Designing a minibinder against a DUF5615 family PIN-like protein

The starting design is a helical minibinder of 94 residues, set against a DUF5615 family PIN-like protein from a Cyclobacteriaceae bacterium. Its second helix lies across a hydrophobic patch of the target, while the first and third helices reach charged residues at the edges. All structures and binding effects here are computed, and none of the binders has been made or tested.

Target sequence: MKLLADENIPLDTVELLEDAGYDVLSILKKYSGISDREIIHLSNKEERLIITFDKDFGFHVFDEGLLPKMGIIFLRDAELIPEKTAHLLIKLLQSGSSFKGNMTVVTEYFVRQRKFHV

Starting design: SKEIEKYIEKLKIILKALEKGKPSAANAIMWFLAAIEGNKELAEAAKLMKKDTAKLENFLDVLDDEDSSEEEIEEARQDAIKAVKNMIKILEAA

Predicted structure:
């Protein structure tokens, strides 16, 4: 499974995901400063699931109908330490859930998904 | 506040999309609802908007339901428009 970590995902979280065997493209490492539009295009081009803490990620772009085809995980709990964030993500990614075409909201206490509308 | 003004702007974008009948309105609503849930800066406004956000959730539920009629979808869309207008008023008064 291929992931795209938005700029707000700590490098320690990225490293732990890579150690667990995930192919992670880190925006912070490689493309710092690119727009949400560019991130969504890149995610679709490379078929990567987006991971972000950003409450405002993609809002104006979603209104225009540009959607992350492989889905997006919104980590609502930005206060978690990087190790706990990685553990939460690994547990979710191993759960057998399908993320393609969905917005997935994740906290320590629940997971919610809704399909994007086209 | 700056946070409140940001959410008013988002609601105006959602309102325009809903009034045009754009499918993208649902996607913006999904993100908006996720963003305000548990937001401590909006806690008081969220109490006042509880019925409005419930109407937005119902709109999403109606769209997700394969058995929804065109009439049910249109009614839910109109209810969502009223809810967004009311949420804007609540936030402007805060």
């Amino acid at each position: 499974m291929k992931l795209l970590a938005d700029e707000n995902i700590p490098l320690d979280t990225v490293e732990l995901l890579e150690d667990a065997g995930y192919d992670v493209l880190s925006i912070l490492k490689k493309y710092s400063g690119i727009s949400d539009r560019e991130i969504i295009h890149l995610s679709n081009k490379e078929e990567r699931l987006i991971i972000t803490f950003d409450k405002d990620f993609g809002f104006h772009v979603f209104d225009e109908g540009l959607l992350p085809k492989m889905g997006i995980i919104f980590l609502r709990d930005a206060e978690l330490i990087p190790e706990k964030t990685a553990h939460l993500l690994i547990k979710l990614l191993q759960s057998g859930s399908s993320f393609k075409g969905n917005m997935t909201v994740v906290t320590e206490y629940f997971v919610r998904q809704r399909k994007f509308h086209v | 506040s700056k946070e409140i003004e940001k959410y008013i702007e988002k609601l105006k974008i959602i309102l325009k999309a809903l009034e045009k009948g754009k499918p993208s309105a649902a996607n913006a609503i999904m993100w908006f609802l996720a963003a305000i849930e548990g937001n401590k800066e909006l806690a008081e406004a969220a109490k006042l908007m509880k019925k409005d956000t419930a109407k937005l959730e119902n709109f999403l539920d109606v769209l997700d339901d394969e058995d929804s009629s065109e009439e049910e979808i249109e009614e839910a869309r109109q209810d969502a428009i009223k809810a967004v207008k009311n949420m804007i008023k609540i936030l402007e008064a805060a």

At the center, binder Trp31 sits among target Phe57, Phe59, Phe62, Ile72, Phe74 and Met103. Binder Asn27 and Met30 lie along the target's C-terminal stretch. Around them, binder Lys6 and Lys10 pair with target Asp56, binder Glu37 with target Arg76 and Arg112, and binder Glu57, Asp61 and Asp64 with target Arg114. Every substitution below is in the binder, and each mutant is built on and compared with the incumbent, the best design so far.

With phenylalanine in place of Asn27, the first mutant is predicted to bind more weakly. The asparagine hydrogen-bonds to the backbone of target His117. The ring touches target Phe62, Met103 and Phe116 but cannot make that bond, and the extra hydrophobic contact apparently does not repay the loss.

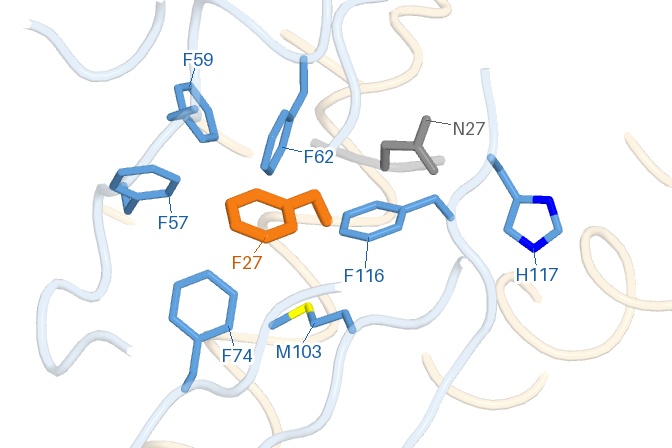
Phenylalanine in place of Asn27 near target Phe62, Phe116 and His117, with the old side chain gray, the new one orange and target residues blue. Dashes in these pictures mark polar contacts in a single prediction; the discussion ignores those that don't recur across predictions.

Glutamine in place of Glu57 leaves predicted binding about the same. The salt bridge to target Arg114 becomes a hydrogen bond, which may suffice because binder Asp61 and Asp64 still offer the arginine negative charge. The starting design remains the incumbent.

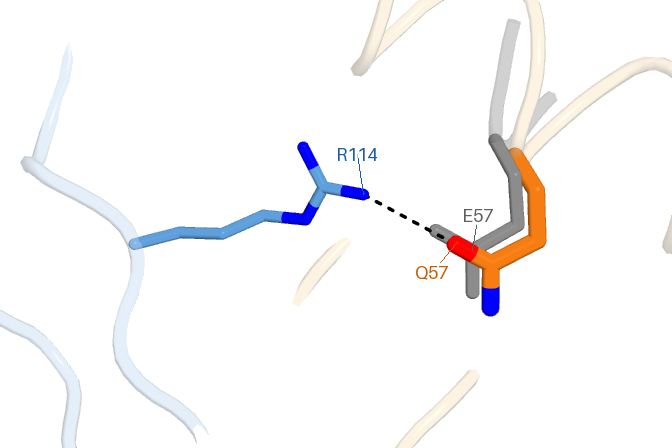
Glutamine in place of Glu57, beside target Arg114.

A mutant with glutamate in place of Met30 is predicted to bind more weakly. Methionine rests against target Met103, Arg114 and Phe116. Glutamate gains a salt bridge to that arginine and a hydrogen bond to target His117 but leaves Phe116, and binder Trp31 loses touch with target Phe57 and Ile72. A charge probably sits poorly so near the hydrophobic patch, even with partners available.

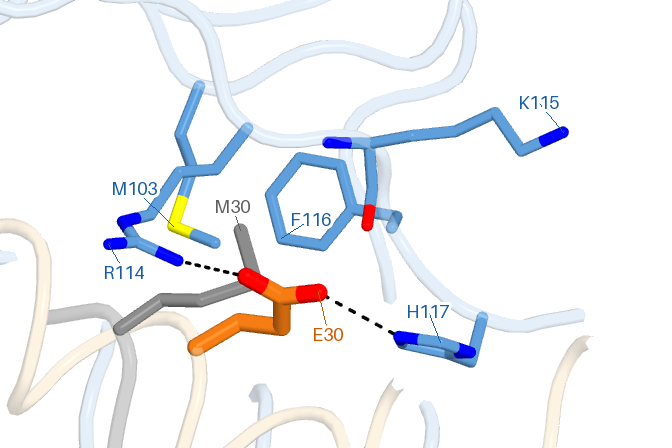
Glutamate in place of Met30, with target Met103, Arg114, Phe116 and His117.

Leucine in place of Lys10, together with lysine in place of Pro23, makes no real difference to predicted binding. Position 10 trades its salt bridge with target Asp56 for contact with target Phe62, while position 23 only grazes target Val118. Binder Ile13 and Ile14 also come away from target Phe59. Gains and losses may cancel, and neither substitution is kept.

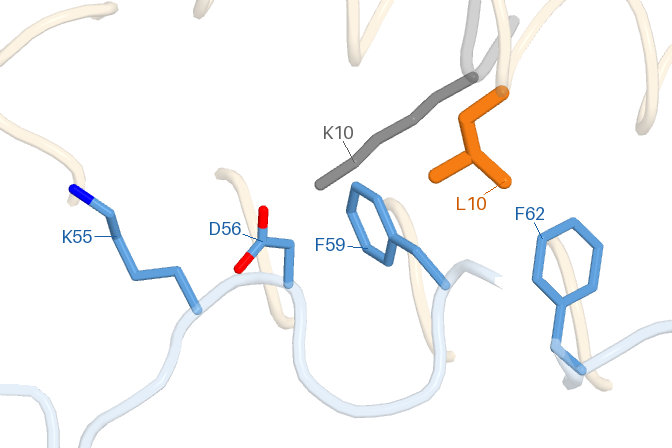
Leucine in place of Lys10, with target Asp56, Phe59 and Phe62.

The mutant carrying valine in place of Ile13 and glutamate in place of Ala28 is predicted to bind more tightly and becomes the incumbent. Valine touches target Phe59 and Asp63, as isoleucine does. Glutamate gives up alanine's contact with target Phe59 and hydrogen-bonds to the backbone of target Asp63, despite the closeness of like charges. Binder Ser24 moves its own hydrogen bond from that residue's backbone to its side chain. The rearranged bonds may help, but the effects of the two substitutions cannot be separated.

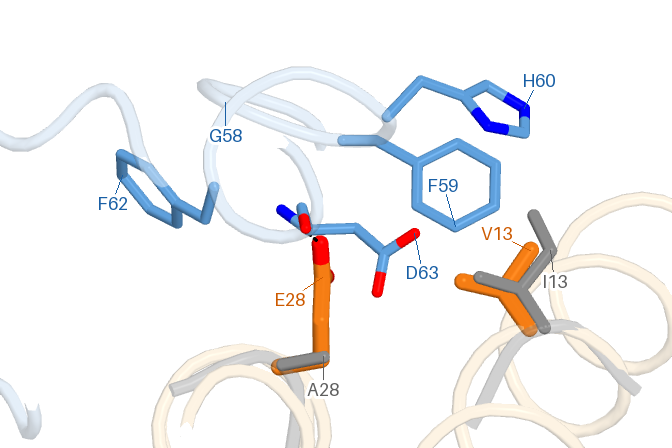
Valine in place of Ile13 and glutamate in place of Ala28, near target Phe59, Phe62 and Asp63.

With glutamine in place of Asn27 and methionine in place of Ala35, the binder is predicted to bind far more weakly. No reliable placement on the target emerges, so there are no new contacts to interpret. In the incumbent, Asn27 bonds to the backbone of target His117 and Ala35 rests against target Lys55. A longer side chain could disturb either fit.

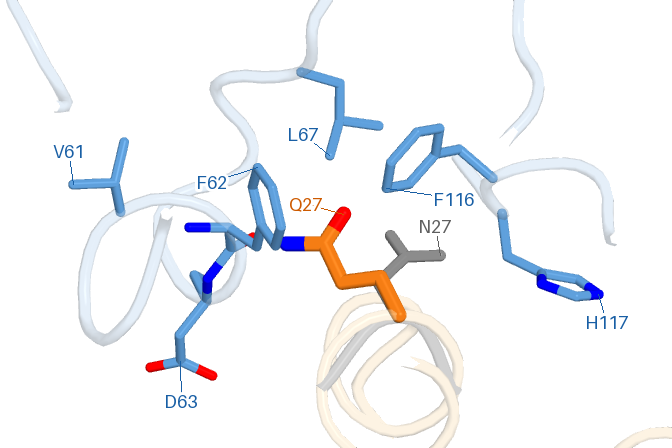
Glutamine in place of Asn27, laid onto the incumbent's pose near target Phe62, Phe116 and His117.

Predicted binding is essentially unchanged by serine in place of Thr53. Neither side chain makes lasting contact with the target from this spot on the third helix, and the threonine stays.

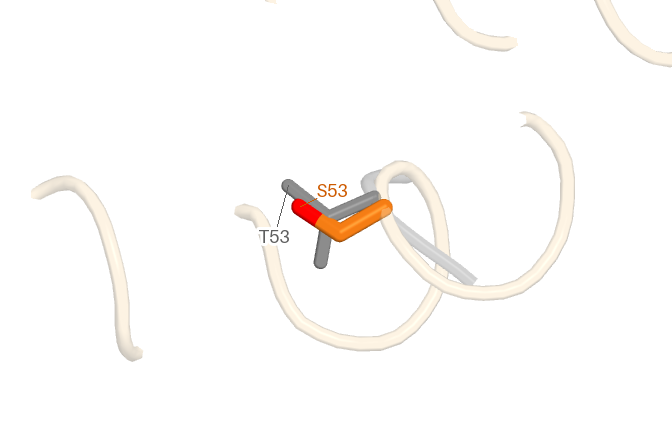
Serine in place of Thr53, with no target residue near enough to draw.

Leucine in place of Ala34 and isoleucine in place of Leu60 give a mutant that is predicted to bind more weakly. The small alanine fits against target Phe74 and Val105, whereas leucine meets target Lys55, Phe74 and Met103. Position 60 stays on target Arg114. The whole binder shifts, and its Glu3 loses a salt bridge to target Lys55. Extra bulk at position 34 is a plausible cause, though it is not tried alone.

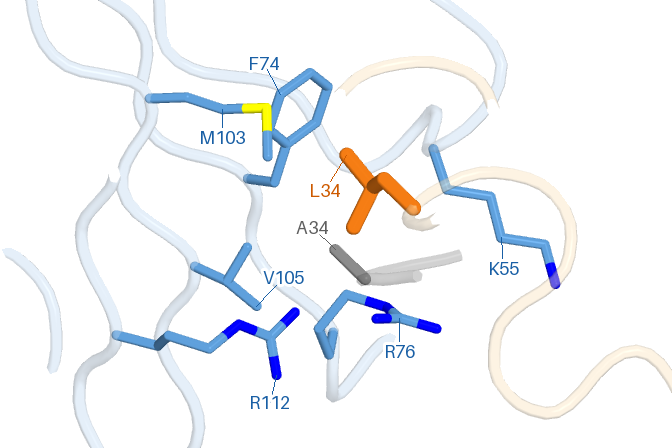
Leucine in place of Ala34, with target Lys55, Phe74, Met103 and Val105.

Given asparagine in place of Ala35 and tryptophan in place of Glu37, the design is predicted to bind more weakly. Asparagine hydrogen-bonds to the backbone of target Lys55, and tryptophan lies against target Val105, Phe110 and Arg112. However, the glutamate's salt bridges to target Arg76 and Arg112 disappear, as does the one between binder Lys10 and target Asp56. The lost charge pairing seems to outweigh the new contacts.

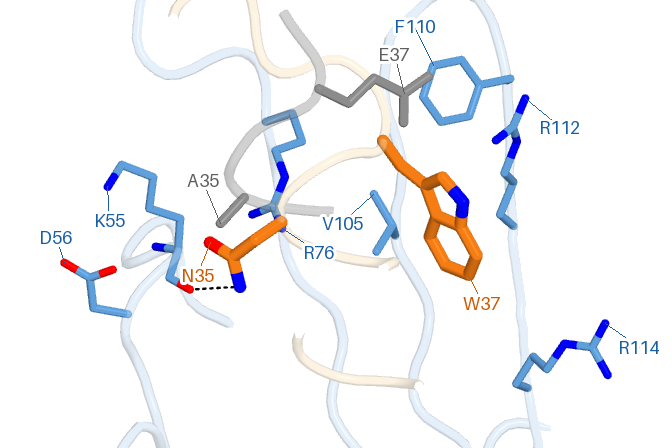
Tryptophan in place of Glu37 and asparagine in place of Ala35, with target Lys55, Arg76, Phe110 and Arg112.

A mutant with glutamine in place of Lys6 and asparagine in place of Glu28 is expected to bind about as well as the incumbent, and is not kept. The lysine's salt bridge to target Asp56 and the glutamate's bond to the backbone of target Asp63 give way to glancing contacts. Neither interaction appears essential, although removing the repulsion with Asp63 could mask a cost.

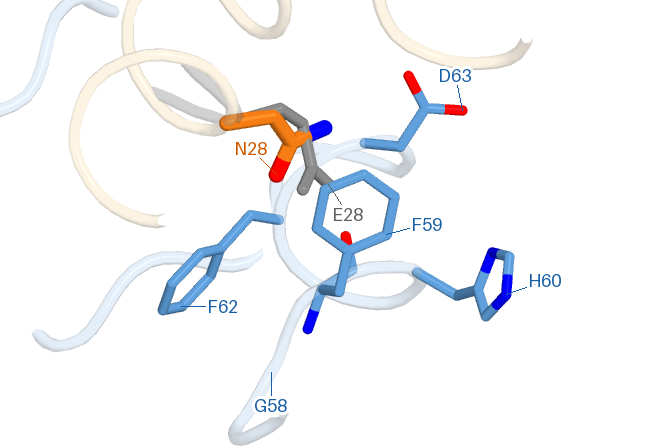
Asparagine in place of Glu28, near target Phe59, Phe62 and Asp63.

Serine in place of Ala35, combined with tyrosine in place of Glu37, yields a binder predicted to bind far more weakly. Serine keeps the contact with target Lys55. Tyrosine leans on target Phe110 and has a backbone hydrogen bond with target Arg76, but it cannot form the glutamate's salt bridges. This again suggests that the target's arginines favor an acid here, though the serine may share the blame.

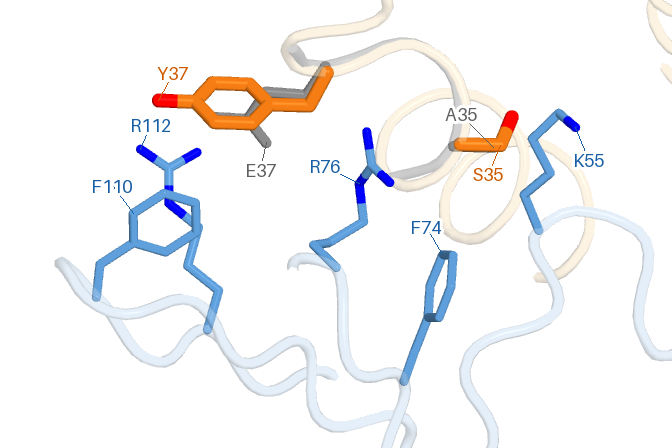
Tyrosine in place of Glu37 and serine in place of Ala35, with target Lys55, Arg76, Phe110 and Arg112.

With valine in place of Lys10, the mutant is predicted to bind more tightly and takes over as the incumbent. Valine keeps the contact with target Phe59 while giving up the salt bridge to target Asp56 and a bond to the backbone of target Lys55. Binder Tyr7 and Trp31 now reach Phe59 as binder Val13 leaves it, and binder Glu28 bonds to the backbone of target Phe62. A compact hydrophobic residue may let its neighbors settle around this loop. Leucine brings no such gain in the earlier mutant, but there it comes with another substitution and a different incumbent.

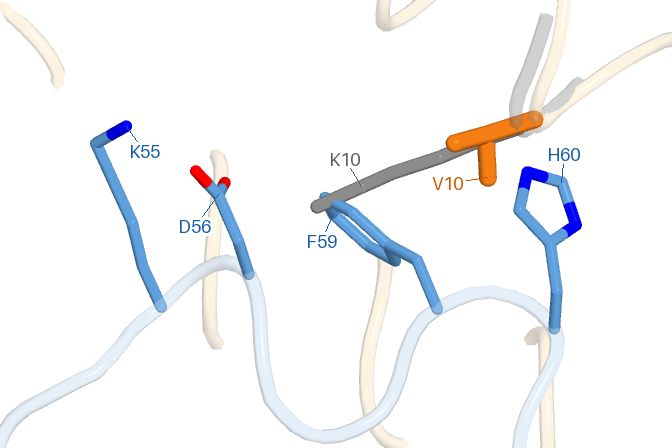
Valine in place of Lys10, with target Lys55, Asp56, Phe59 and His60.

The mutant with tryptophan in place of Met30 and aspartate in place of Glu37 is predicted to bind much more weakly. Tryptophan keeps target Met103 and Arg114 but exchanges target Lys115 and Phe116 for Arg112. Aspartate, a carbon shorter than glutamate, pairs with target Arg112 and no longer with Arg76. Binder Ala34 also leaves target Phe74. Reach may matter as well as charge at position 37, although the bulky tryptophan could contribute.

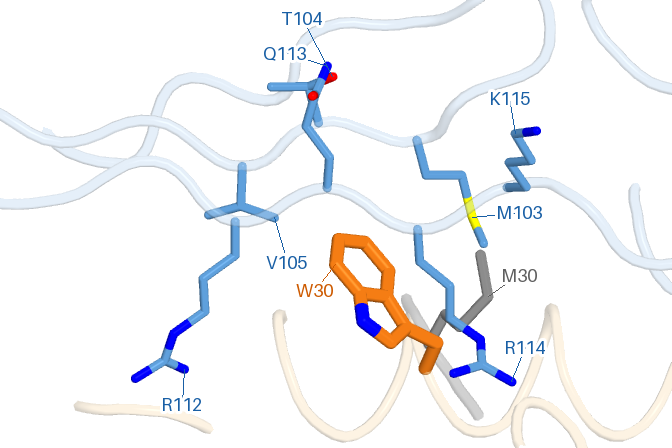
Tryptophan in place of Met30, with target Met103, Arg112, Arg114 and Lys115.

Serine in place of Pro23 and leucine in place of Trp31 make a design that is predicted to bind more weakly. Serine only brushes target His117 and Val118, where proline sits snugly. Leucine still occupies the hydrophobic patch but misses target Phe57 and Ile72, and the tryptophan's hydrogen bond to the backbone of target Lys55 is gone. Incomplete filling of the patch probably accounts for part of the decline.

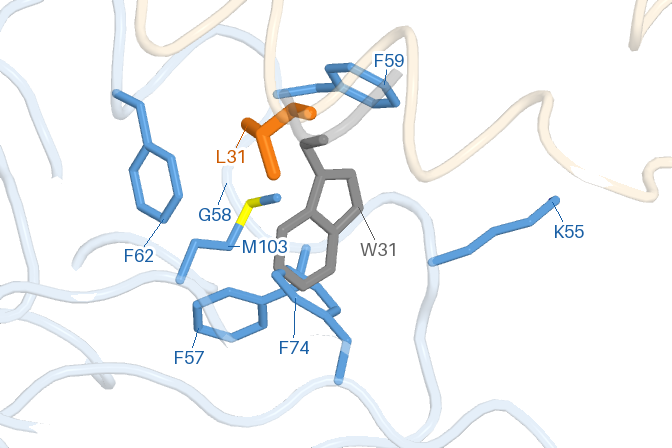
Leucine in place of Trp31, among target Phe57, Phe59, Phe62, Phe74 and Met103.

Weaker binding is predicted for asparagine in place of Glu37 together with valine in place of Leu60. Valine touches target Arg114 just as leucine does. Asparagine has only a backbone hydrogen bond with target Arg76, without the salt bridges to that residue and target Arg112. The missing charge is the likelier explanation, but a cost from the smaller valine cannot be excluded.

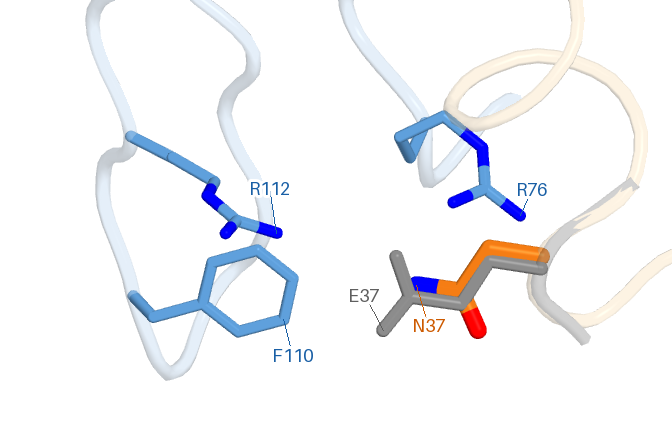
Asparagine in place of Glu37, with target Arg76, Phe110 and Arg112.

Carrying glutamine in place of Asn27 and glutamate in place of Asp61, the binder is predicted to bind far more weakly. Each side chain grows by just one carbon. Glutamine still bonds to the backbone of target His117 but moves from target Phe116 toward Phe62 and Leu67, and position 61 loses its salt bridge to target Arg114. Binder Glu28 and Trp31 also lose their bonds to the backbone of target Phe62 and Lys55, respectively. Both mutants containing Gln27 fare very poorly, which hints that length matters there, though neither isolates it.

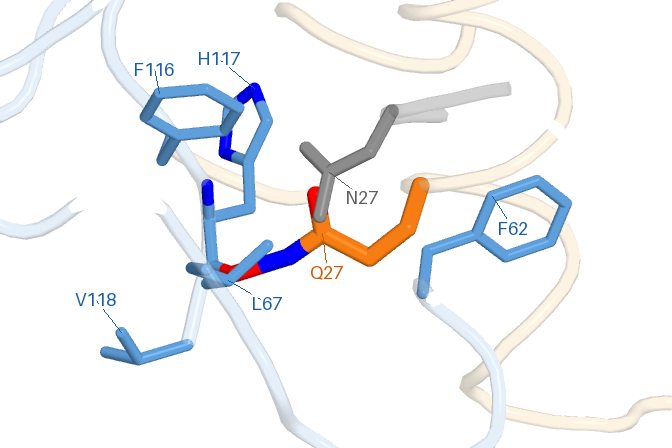
Glutamine in place of Asn27, with target Phe62, Leu67, Phe116 and His117.

Lysine in place of Glu28 and phenylalanine in place of Met30 leave predicted binding roughly level, so the incumbent stands. Where glutamate bonds to the backbone of target His60 and Phe62, lysine bonds to that of target Val61 and pairs with target Asp63. Phenylalanine keeps target Met103 and Arg114 and spreads toward Val105, Arg112 and Gln113, while binder Trp31 loses Met103. Taken together, the pair seems to offer a different but comparable fit.

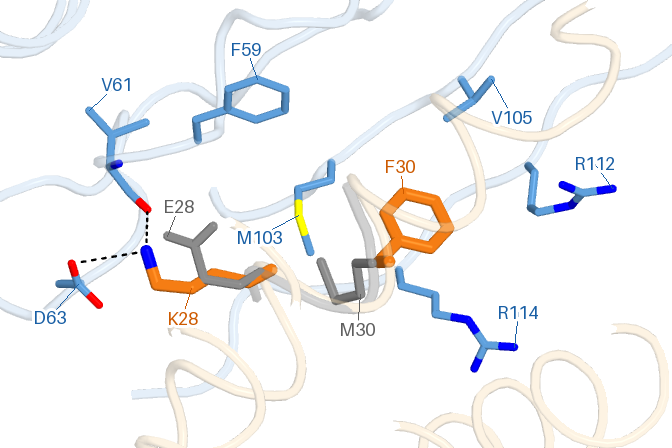
Phenylalanine in place of Met30 and lysine in place of Glu28, with target Val61, Asp63, Met103 and Arg114.

With leucine in place of Ile36 and leucine in place of Ala45, the mutant is predicted to bind more tightly and becomes the incumbent. Neither position is in steady touch with the target before or after, so the contacts do not explain the gain. Altered packing between the binder's own helices is one possibility.

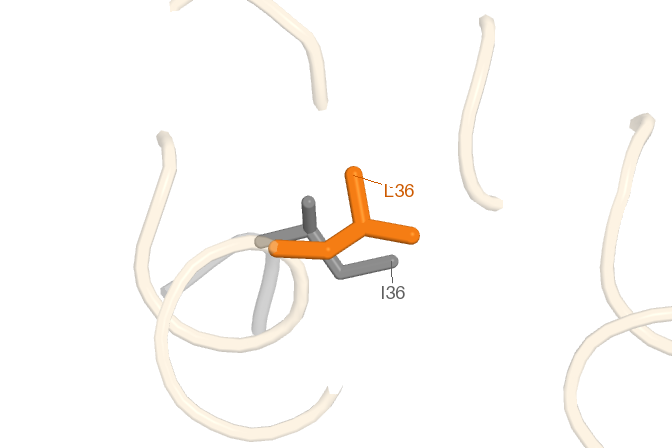
Leucine in place of Ile36, with no target residue near enough to draw.

That mutant is the best design overall. It carries Val10, Val13, Glu28, Leu36 and Leu45, has a confidently modelled interface, and is predicted to bind far more tightly than the starting design.

Final design: SKEIEKYIEVLKVILKALEKGKPSAANEIMWFLAALEGNKELAELAKLMKKDTAKLENFLDVLDDEDSSEEEIEEARQDAIKAVKNMIKILEAA

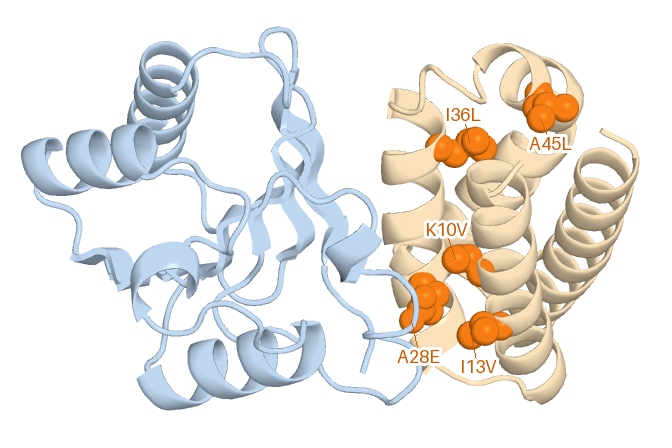
The whole final complex, with the target pale blue, the binder pale orange and the side chains that differ from the start as orange spheres.

Against this target, the predictions favor a second helix with tryptophan at position 31 to fill the hydrophobic patch and small alanines at 34 and 35. They favor methionine, or perhaps phenylalanine, at 30, asparagine at 27 to meet the backbone of target His117, and glutamate at 37 to span target Arg76 and Arg112. On the flanks, they prefer valine over lysine at 10 beside target Phe59, and retain binder Leu60, Asp61 and Asp64 around target Arg114. Binder positions 28 and 57 appear to accept other polar side chains, and positions away from the interface are worth exploring.

The clearest things to avoid are phenylalanine at 27 and a negative charge at 30. On the less direct evidence of paired substitutions, the predictions also disfavor lengthening the side chains at 27 or 61, enlarging those at 34 or 35, shrinking Trp31, and taking either charge or reach away from Glu37.